Target: DUF4286 domain-containing protein, from Cytophagales: MILYNVTVAIEKTVEEDWKVWMRDIHIPEVMATGAFVEHKFFRVMKEEEESSSYSIQYFAENHSKLQTYLGQHAPGLQQKAGDAFPGKFAAFRTLLQEVE
Starting binder, a nanobody: QVQLQESGGGLEQPGGSLRLSCATSGVTSGITIMGWYRQAPGKQRELVATFFKSGRTFYADFVEGRFTISRDNAKNTVYLQMNGLRPEDTAVYYCHAAEYDDVLRKPLQYWGQGTQVTVSS

Here is the predicted structure of the unmutated complex.
């Protein structure tokens, strides 16, 4: 199992709308690509004044499915997120492989 | 169960205006987001404008202040006022709604059938 983890820092002024957009539009679109079998959506338990941080975890069965997502789908989906919340978030991504 | 019906499309001259309407029917209390997308021939469907239940709006960069999304809260109707039309705006425009079903704990999306906007060159 490979975990594609996206960490997002979102400005508090748009956080509630962004959470709704993530749940109702963006995460469903990512899952509809067929690359991932499961997802989890967590808030990072750390208080900051200007932003909140979230972890969105997508689970791929194998490296081939993840590479197809990154090559074929990720650029367009990242563009849509930037269009929906311009200048309101920062994101970074971590790839993790399940041990054993 | 939500149904969306677009209207207001048509043929217009460059610099002209159109107002698109999206009437929503069925059980609408769970709708959290409404918006407009467009699809030109041979291109992928792209976001034009979004209206959140909070009242916040977002627009694609290509809109450049020419379009305005609005909502009649009493009718659950969303509008797209399109001014300064350009030939590049020629596309089928689709109304979109998203909801979260609290009982099923599941996101649902709905699309209208589309309305054609044509701007002569």
């Amino acid at each position: 199992m490979i975990l594609y983890n996206v960490t997002v820092a979102i400005e508090k002024t748009v956080e509630e709308d962004w959470k709704v957009w993530m749940r109702d539009i963006h995460i469903p679109e990512v899952m509809a690509t067929g690359a991932f079998v499961e997802h989890k959506f967590f808030r990072v338990m750390k208080e900051e004044e200007e932003s909140s941080s979230y972890s969105i975890q997508y689970f791929a069965e194998n490296h081939s499915k993840l590479q197809t997502y990154l090559g074929q789908h990720a650029p367009g989906l990242q563009q849509k997120a930037g269009d929906a919340f311009p200048g309101k978030f920062a994101a970074f991504r971590t790839l993790l492989q399940e041990v054993e | 169960q939500v149904q969306l019906q677009e209207s207001g499309g048509g043929l217009e001259q460059p610099g002209g205006s159109l107002r698109l309407s999206c009437a929503t029917s069925g059980v609408t209390s769970g709708i959290t987001i409404m918006g407009w997308y467009r699809q030109a021939p041979g291109k992928q469907r792209e976001l034009v404008a979004t209206f959140f239940k909070s009242g916040r709006t977002f627009y694609a960069d290509f809109v450049e202040g020419r379009f305005t999304i609005s909502r009649d809260n009493a009718k659950n109707t969303v509008y797209l006022q399109m001014n300064g039309l350009r030939p590049e705006d020629t596309a089928v425009y689709y109304c979109h709604a998203a909801e979260y079903d609290d009982v099923l704990r599941k996101p649902l999306q709905y699309w209208g059938q589309g309305t054609q906007v044509t701007v002569s060159s």

Every structure and every outcome below is computed, not measured: a structure prediction model built each complex, and its scoring of the interface decided whether a change counted as good or bad for binding. Numbering simply runs along each chain.

## Variant 1: Y100R with Q109E

Both swaps fell in CDR3. The binder's Tyr100 lay against the target's Arg23, while Gln109 only grazed Asp24, Ile25, Pro28 and Glu29. The modelled interface deteriorated sharply, so the starting design remained the running best. The model could not place the altered binder reliably, leaving no new contacts to read. A plausible reason is like charge: Arg100 would have faced Arg23, and Glu109 would have sat near Asp24 and Glu29.

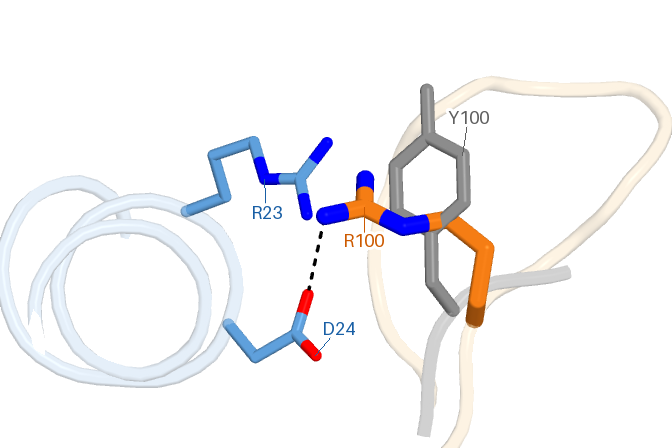
Close-up of Y100R, with the old side chain in gray, the new one in orange and the target's Arg23 and Asp24 in blue. Only one of the repeated predictions is pictured each time, with dashes for its possible hydrogen bonds; the text follows the consensus of the predictions, so the two can differ.

## Variant 2: I33L with F52L

Ile33, in CDR1, packed against the target's Val20, Trp21 and Ile25. Phe52, in CDR2, covered Asp17, Trp21 and Phe85. Swapping both for Leu was predicted to be very harmful, and the running best stood. No dependable pose came back. Leu is still greasy, but it lacks the aromatic ring that Phe52 laid on Trp21 and Phe85, which may have mattered. The pair cannot show which swap did the damage.

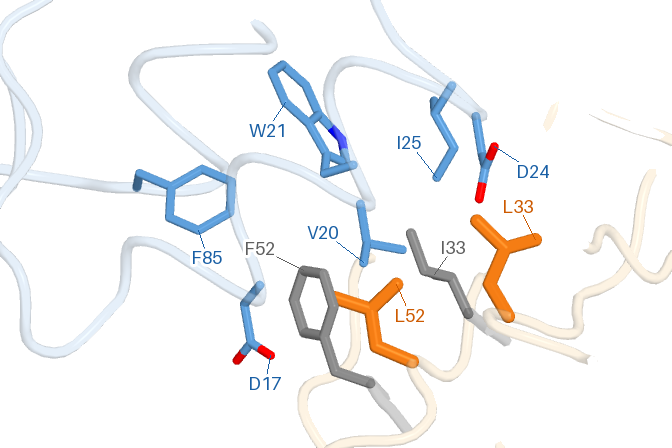
Close-up of I33L and F52L with the target's Asp17, Val20, Trp21, Asp24, Ile25 and Phe85.

## Variant 3: S54Y

The binder's Ser54, in CDR2, hydrogen-bonded to the target's Asp17. This swap replaced a small polar side chain with a large aromatic one that still carries a hydroxyl. Predicted affinity decreased, though not as drastically as in the first two variants, and the running best was kept. The new Tyr54 could not be positioned with confidence. Its bulk may have been hard to accommodate in this particular setting, but the contacts cannot confirm that.

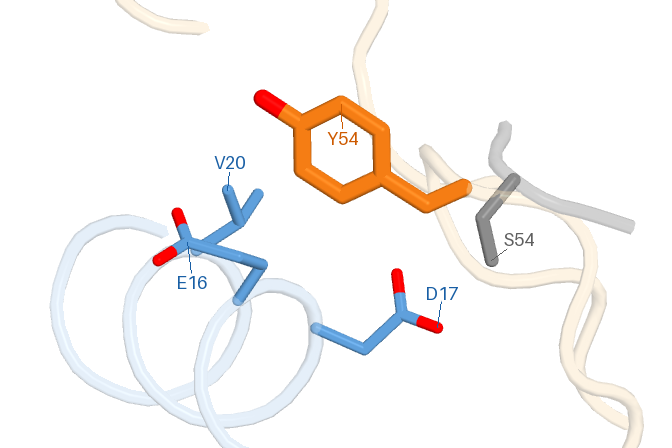
Close-up of S54Y with the target's Glu16, Asp17 and Val20.

## Variant 4: R56Y

Arg56, in CDR2, was the busiest residue of the starting interface. It formed a salt bridge with the target's Asp17, hydrogen-bonded to the backbone of Thr13, and packed on Val14 and Asp17. With Tyr in its place, the modelled interface deteriorated badly, and the design was not carried forward. The pose was too uncertain to interpret. Tyr has no positive charge to offer Asp17, which is probably part of the explanation.

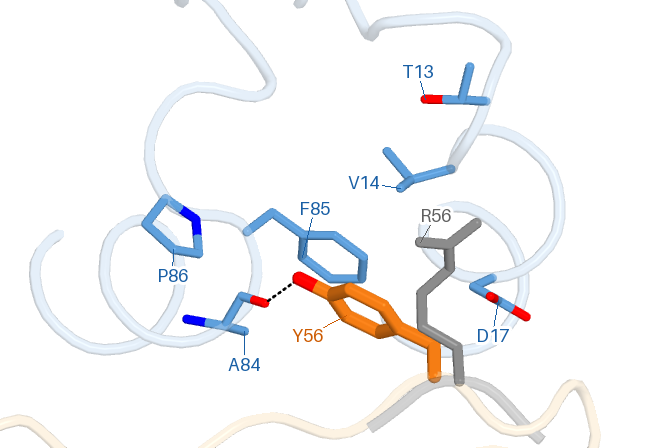
Close-up of R56Y with the target's Thr13, Val14, Asp17, Ala84, Phe85 and Pro86.

## Variant 5: F58V

Phe58, in CDR2, packed on the target's Ala84, Phe85 and Pro86. The swap trimmed this large ring to a small, still greasy side chain. It was predicted to be helpful, and F58V entered the running best. Val58 kept only Ala84. Nearby, Arg56 gained packing on Phe85 but gave up its hydrogen bond to Thr13's backbone and its packing on Asp17, while keeping the salt bridge. The smaller side chain may have made room for Arg56 at Phe85, yet a simple tally of contacts does not explain the gain.

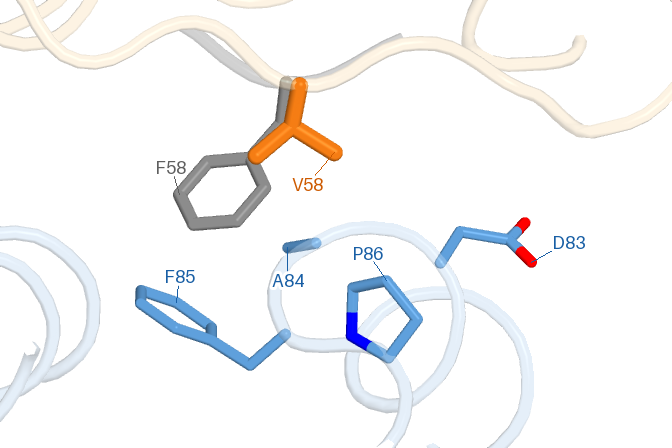
Close-up of F58V with the target's Asp83, Ala84, Phe85 and Pro86.

## Variant 6: T32F

In CDR1, Thr32 packed on the target's Val20 and hydrogen-bonded to Asp24. Phe in its place was predicted to be very harmful, so the running best did not change. The model offered no trustworthy placement. Phe is greasy like Val20, but its side chain cannot hydrogen-bond to Asp24, and losing that polar partner is the likeliest problem.

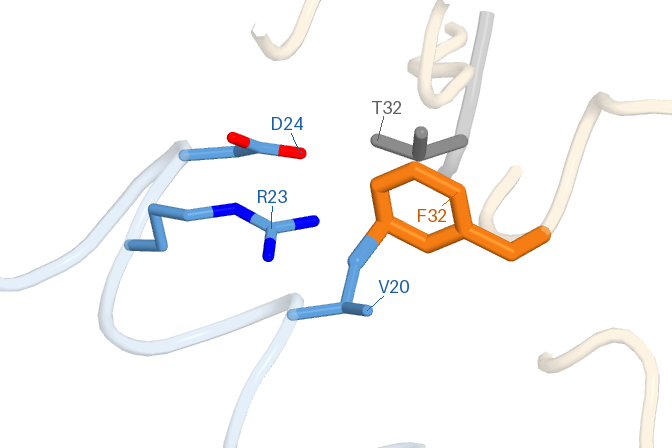
Close-up of T32F with the target's Val20, Arg23 and Asp24.

## Variant 7: T32H

The same Thr32, with its packing on Val20 and hydrogen bond to Asp24, was now swapped for His. Predicted affinity decreased, and the design was set aside. This time the pose could be read: His32 still packed on the target's Val20, but the hydrogen bond to Asp24 was gone. His is able to hydrogen-bond, so the inference is only that, in this model, it did not replace what Thr32 had supplied.

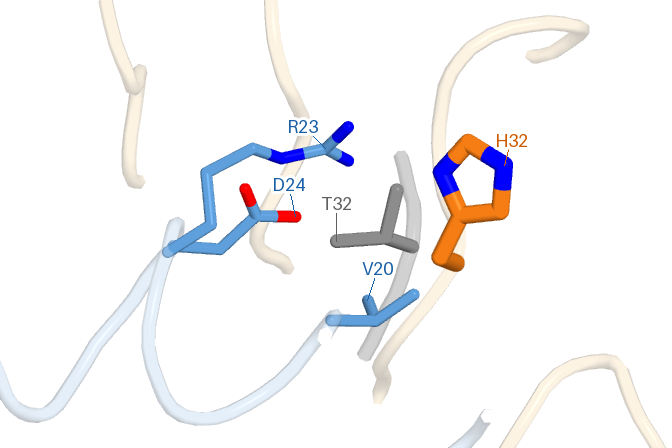
Close-up of T32H with the target's Val20, Arg23 and Asp24.

## Variant 8: S54H with Q109R

Ser54 hydrogen-bonded to the target's Asp17. In the running best, Gln109 hydrogen-bonded to the backbone of Asp24 and packed on Ile25. Changing both caused a severe drop in predicted affinity, and neither swap was retained. Neither new side chain was placed reliably. A positive Arg near Asp24 and Glu29 might look attractive on charge alone, so the result is a caution against designing by charge alone. The contacts do not explain it further.

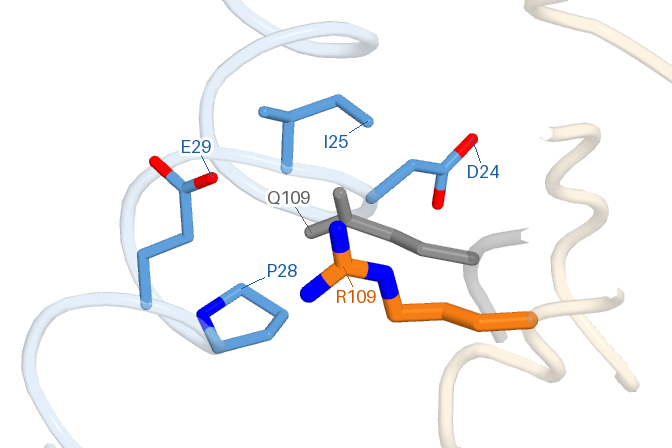
Close-up of Q109R with the target's Asp24, Ile25, Pro28 and Glu29.

## Variant 9: A98N

Ala98, in CDR3, packed on the target's Ile25. Asn added size and polarity there. The modelled interface deteriorated, and Ala98 stayed. Asn98 actually gained contacts, with a hydrogen bond to Asp24 and packing on Asp24 and Ile25. Meanwhile, the binder's Ile33 and His96 both lost their packing on Ile25. A polar side chain may have disturbed this greasy patch, costing more than the new hydrogen bond returned.

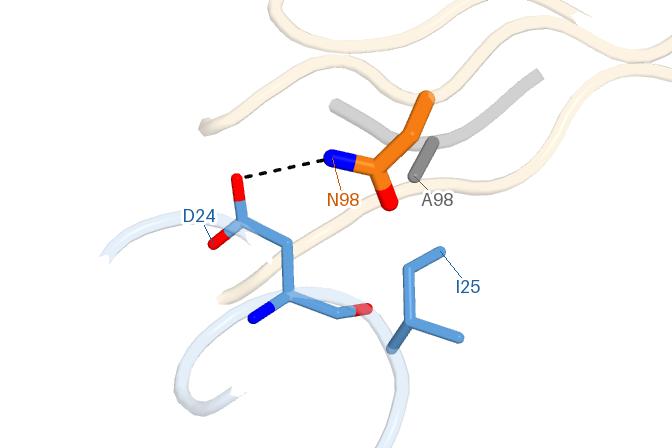
Close-up of A98N with the target's Asp24 and Ile25.

## Variant 10: I33V

Ile33 packed on the target's Val20, Trp21 and Ile25; Val is just one carbon smaller. Even so, predicted affinity decreased steeply, and the running best was unchanged. Val33 kept Ile25 but no longer packed on Val20 or Trp21. Arg56 also lost its salt bridge with Asp17, although it now packed on that residue. The shorter side chain probably filled the greasy surface less well.

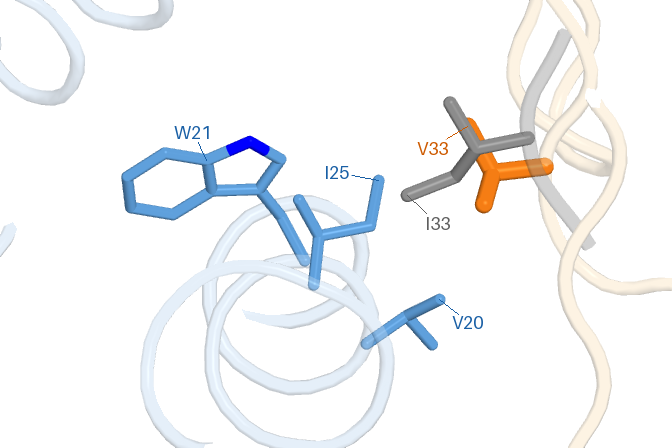
Close-up of I33V with the target's Val20, Trp21 and Ile25.

## Variant 11: I33L with S54A

This pair changed Ile33, resting on the target's Val20, Trp21 and Ile25, and Ser54, hydrogen-bonded to Asp17. It was predicted to be very harmful and went no further. No pose was firm enough to show new contacts. Ala54 has no side-chain group to hydrogen-bond with Asp17, a likely cost, but the share owed to Leu33 cannot be separated.

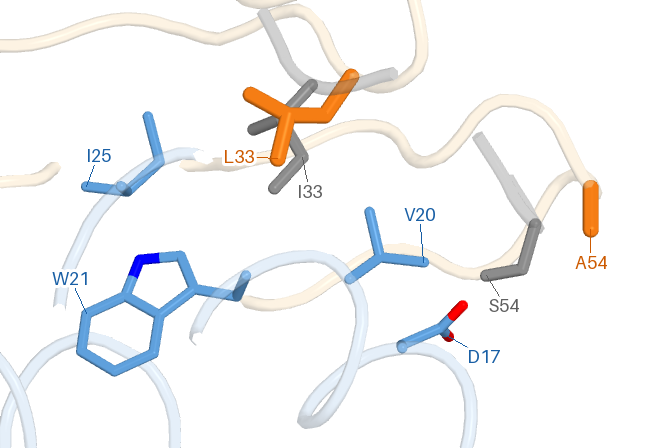
Close-up of I33L and S54A with the target's Asp17, Val20, Trp21 and Ile25.

## Variant 12: T32I with Y100K

Thr32 packed on the target's Val20 and hydrogen-bonded to Asp24; Tyr100 packed on Arg23. With both replaced, the modelled interface deteriorated greatly, and the running best survived. The binder's placement was again unreliable. Ile32 could not hydrogen-bond to Asp24 through its side chain, and Lys100 would have brought positive charge towards Arg23. Either could have contributed.

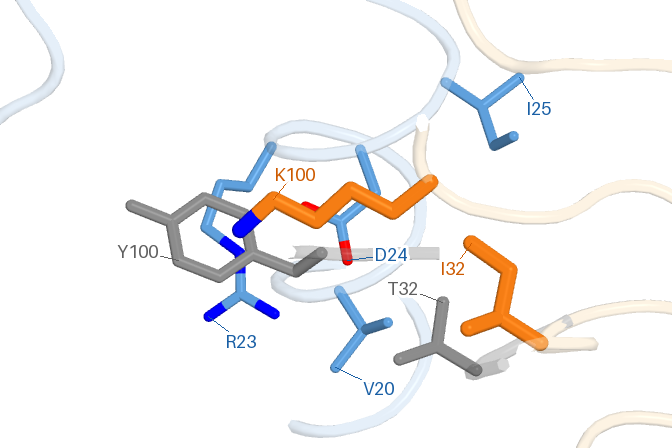
Close-up of T32I and Y100K with the target's Val20, Arg23, Asp24 and Ile25.

## Variant 13: I33T with F52W

Ile33 covered the target's Val20, Trp21 and Ile25, and Phe52 covered Asp17, Trp21 and Phe85. One swap introduced a more polar side chain, the other a larger aromatic one. Together they were predicted to be very harmful, and the running best held. No confident contacts emerged. Thr33 is a poorer match for a greasy surface, which may be one cause; the effect of Trp52 remains unresolved.

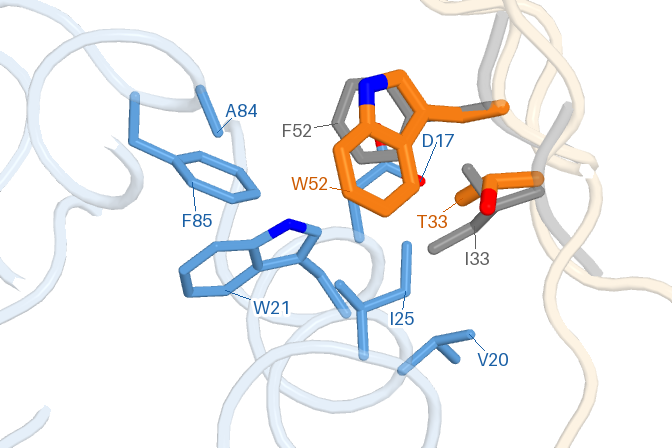
F52W and I33T laid onto the earlier design's pose, with the target's Asp17, Val20, Trp21, Ile25, Ala84 and Phe85.

## Variant 14: A98H

Ala98, packed on the target's Ile25, was exchanged for the much larger His. Predicted affinity decreased, and Ala98 was retained. His98 still packed on Ile25, but the neighbouring His96 lost its own packing there, and Arg56 lost its salt bridge with Asp17. The added bulk may have crowded His96 off Ile25. The contacts do not show why Arg56 was affected.

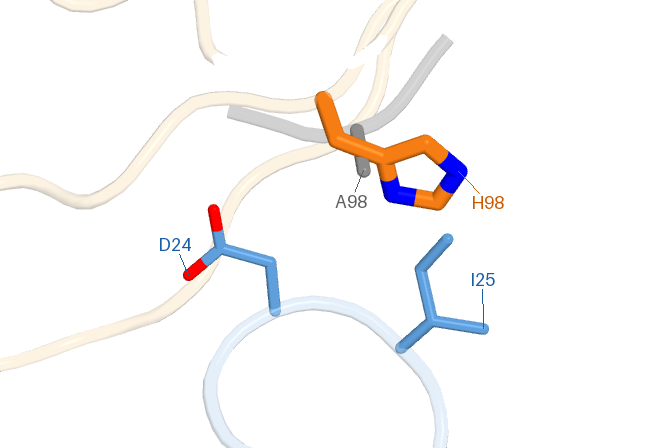
Close-up of A98H with the target's Asp24 and Ile25.

## Variant 15: F52H with H96S

Phe52 packed on the target's Asp17, Trp21 and Phe85, while His96, in CDR3, packed on Ile25. The double swap brought a large predicted loss of affinity and was left behind. The model gave no firm placement. His52 is aromatic but more polar than Phe, and Ser96 is small, so both probably suited the greasy surface less well.

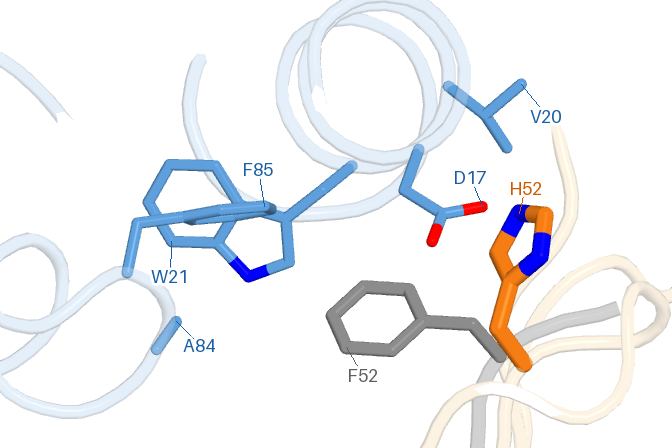
F52H laid onto the earlier design's pose, with the target's Asp17, Val20, Trp21, Ala84 and Phe85.

## Variant 16: R56T with V58F

In the running best, Arg56 packed on the target's Val14 and Phe85 and held a salt bridge with Asp17; Val58 packed on Ala84. V58F restored the starting residue while R56T removed the charge. The modelled interface deteriorated heavily, so neither swap was adopted. Thr56 hydrogen-bonded to Asp17, Phe58 packed on Ala84 and Phe85, and the binder's Leu47 gained Ala84. These gains evidently did not compensate, perhaps because Thr is too short to replace Arg's wider reach.

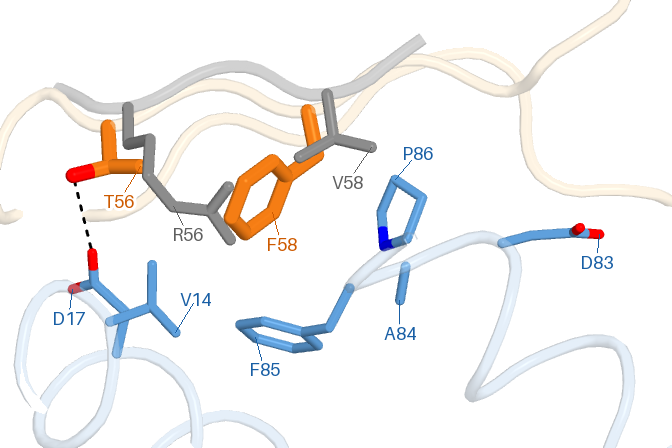
Close-up of V58F and R56T with the target's Val14, Asp17, Asp83, Ala84, Phe85 and Pro86.

## Variant 17: T32S with S54Y

Thr32 packed on the target's Val20 and hydrogen-bonded to Asp24, and Ser54 hydrogen-bonded to Asp17. Predicted affinity increased greatly, and both swaps joined the running best. Ser32 kept the bond to Asp24 but lost Val20. Tyr54 packed on Glu16 and Asp17, and its backbone hydrogen-bonded to Asp17. Lys53 gained a backbone hydrogen bond to Asp17 and packing on Val20. Arg56 traded its salt bridge for a hydrogen bond to Ala84's backbone. The broader contact around Tyr54 probably helped. S54Y had looked harmful alone, but that was beside Thr32 and Phe58, so the credit cannot be divided.

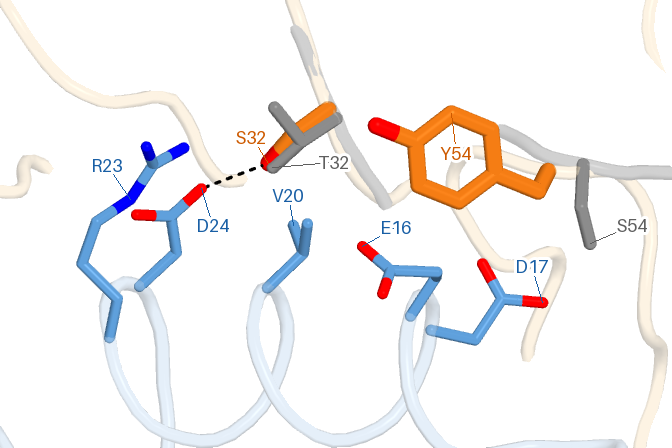
Close-up of T32S and S54Y with the target's Glu16, Asp17, Val20, Arg23 and Asp24.

## Variant 18: E99R with P107G

Both swaps lay in CDR3. Glu99 made only marginal contact with the target's Asp24, and Pro107 packed on Asp24 and Pro28. The pair was predicted to be helpful, and it was carried forward. Arg99 still touched Asp24 only lightly, Gly107 skimmed Arg23, Asp24 and Pro28, and Gln109 gained packing on Ile25. Replacing negative with positive charge near Asp24 may have eased a repulsion, but nothing isolates it from P107G.

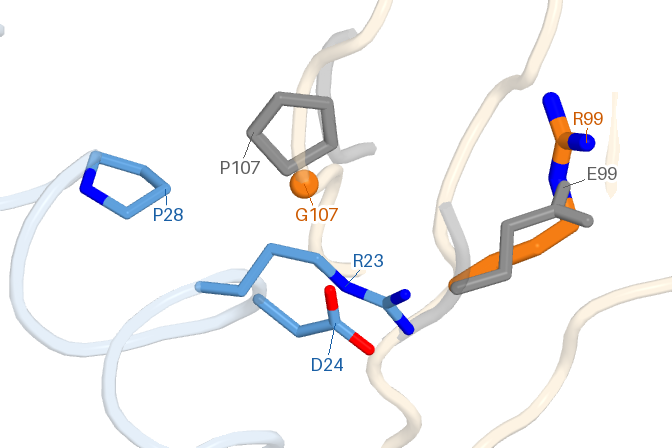
Close-up of P107G and E99R with the target's Arg23, Asp24 and Pro28.

## Variant 19: R56K

Arg56 now packed on the target's Val14 and Phe85 and hydrogen-bonded to Ala84's backbone. Lys preserved the positive charge, yet the modelled interface deteriorated severely, and Arg56 stayed. Lys56 packed on Val14, Asp17 and Phe85, with a backbone hydrogen bond to Asp17. The bond to Ala84 vanished, and Lys53 lost both its backbone hydrogen bond to Asp17 and its packing on Val20, along with its uneasy closeness to the like-charged Arg23. Charge alone evidently did not make Lys a substitute for Arg.

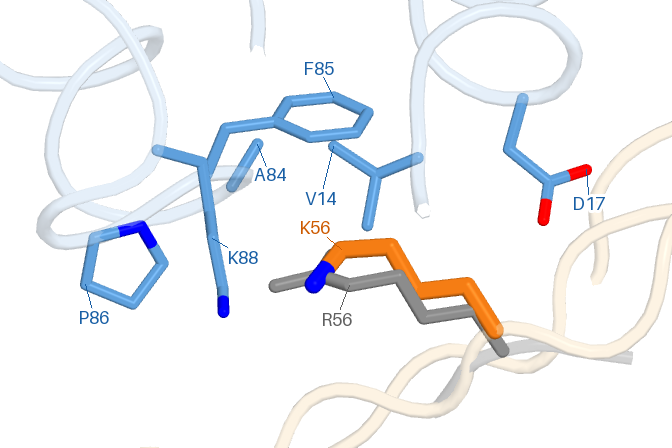
Close-up of R56K with the target's Val14, Asp17, Ala84, Phe85, Pro86 and Lys88.

## The final design

The last running best carried F58V, T32S, S54Y, E99R and P107G, and its predicted affinity was far above that of the starting design.

Final binder: QVQLQESGGGLEQPGGSLRLSCATSGVTSGISIMGWYRQAPGKQRELVATFFKYGRTVYADFVEGRFTISRDNAKNTVYLQMNGLRPEDTAVYYCHAARYDDVLRKGLQYWGQGTQVTVSS

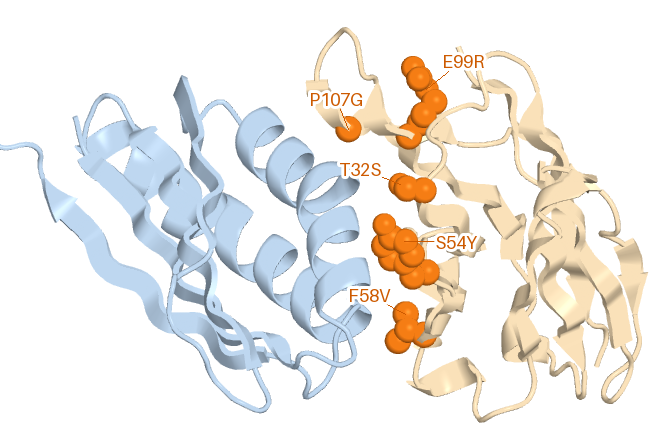
The whole final complex, with the target in pale blue, the binder in pale orange and the side chains that differ from the start as orange spheres.

## What this target wants from a binder

The predictions favor a greasy core flanked by precise polar contacts. Ile33 suits the target's Val20, Trp21 and Ile25: even Val was costly, and Leu and Thr appeared only in failing pairs. Phe52 serves Trp21, Ala84 and Phe85, though its replacements were never tested alone. Ala98 should stay small beside Ile25, since Asn and His both hurt.

Position 32 favors a small hydroxyl side chain that bonds to Asp24; Phe and His were worse, and Ile failed in a pair. Position 56 favors Arg, because neither Tyr nor Lys replaced it, and Thr failed alongside V58F. Val is favored over Phe at position 58, at least in the starting design. Tyr54 is favored in the final setting, not everywhere.

Near Arg23, the predictions favor keeping Tyr100 and avoiding added positive charge, though Arg and Lys were tried there only in pairs. Gln109, which ended up packed on Ile25 and hydrogen-bonded to Glu29, also seems worth keeping, with the same reservation. Arg99 and Gly107 are favored together, their separate shares unknown.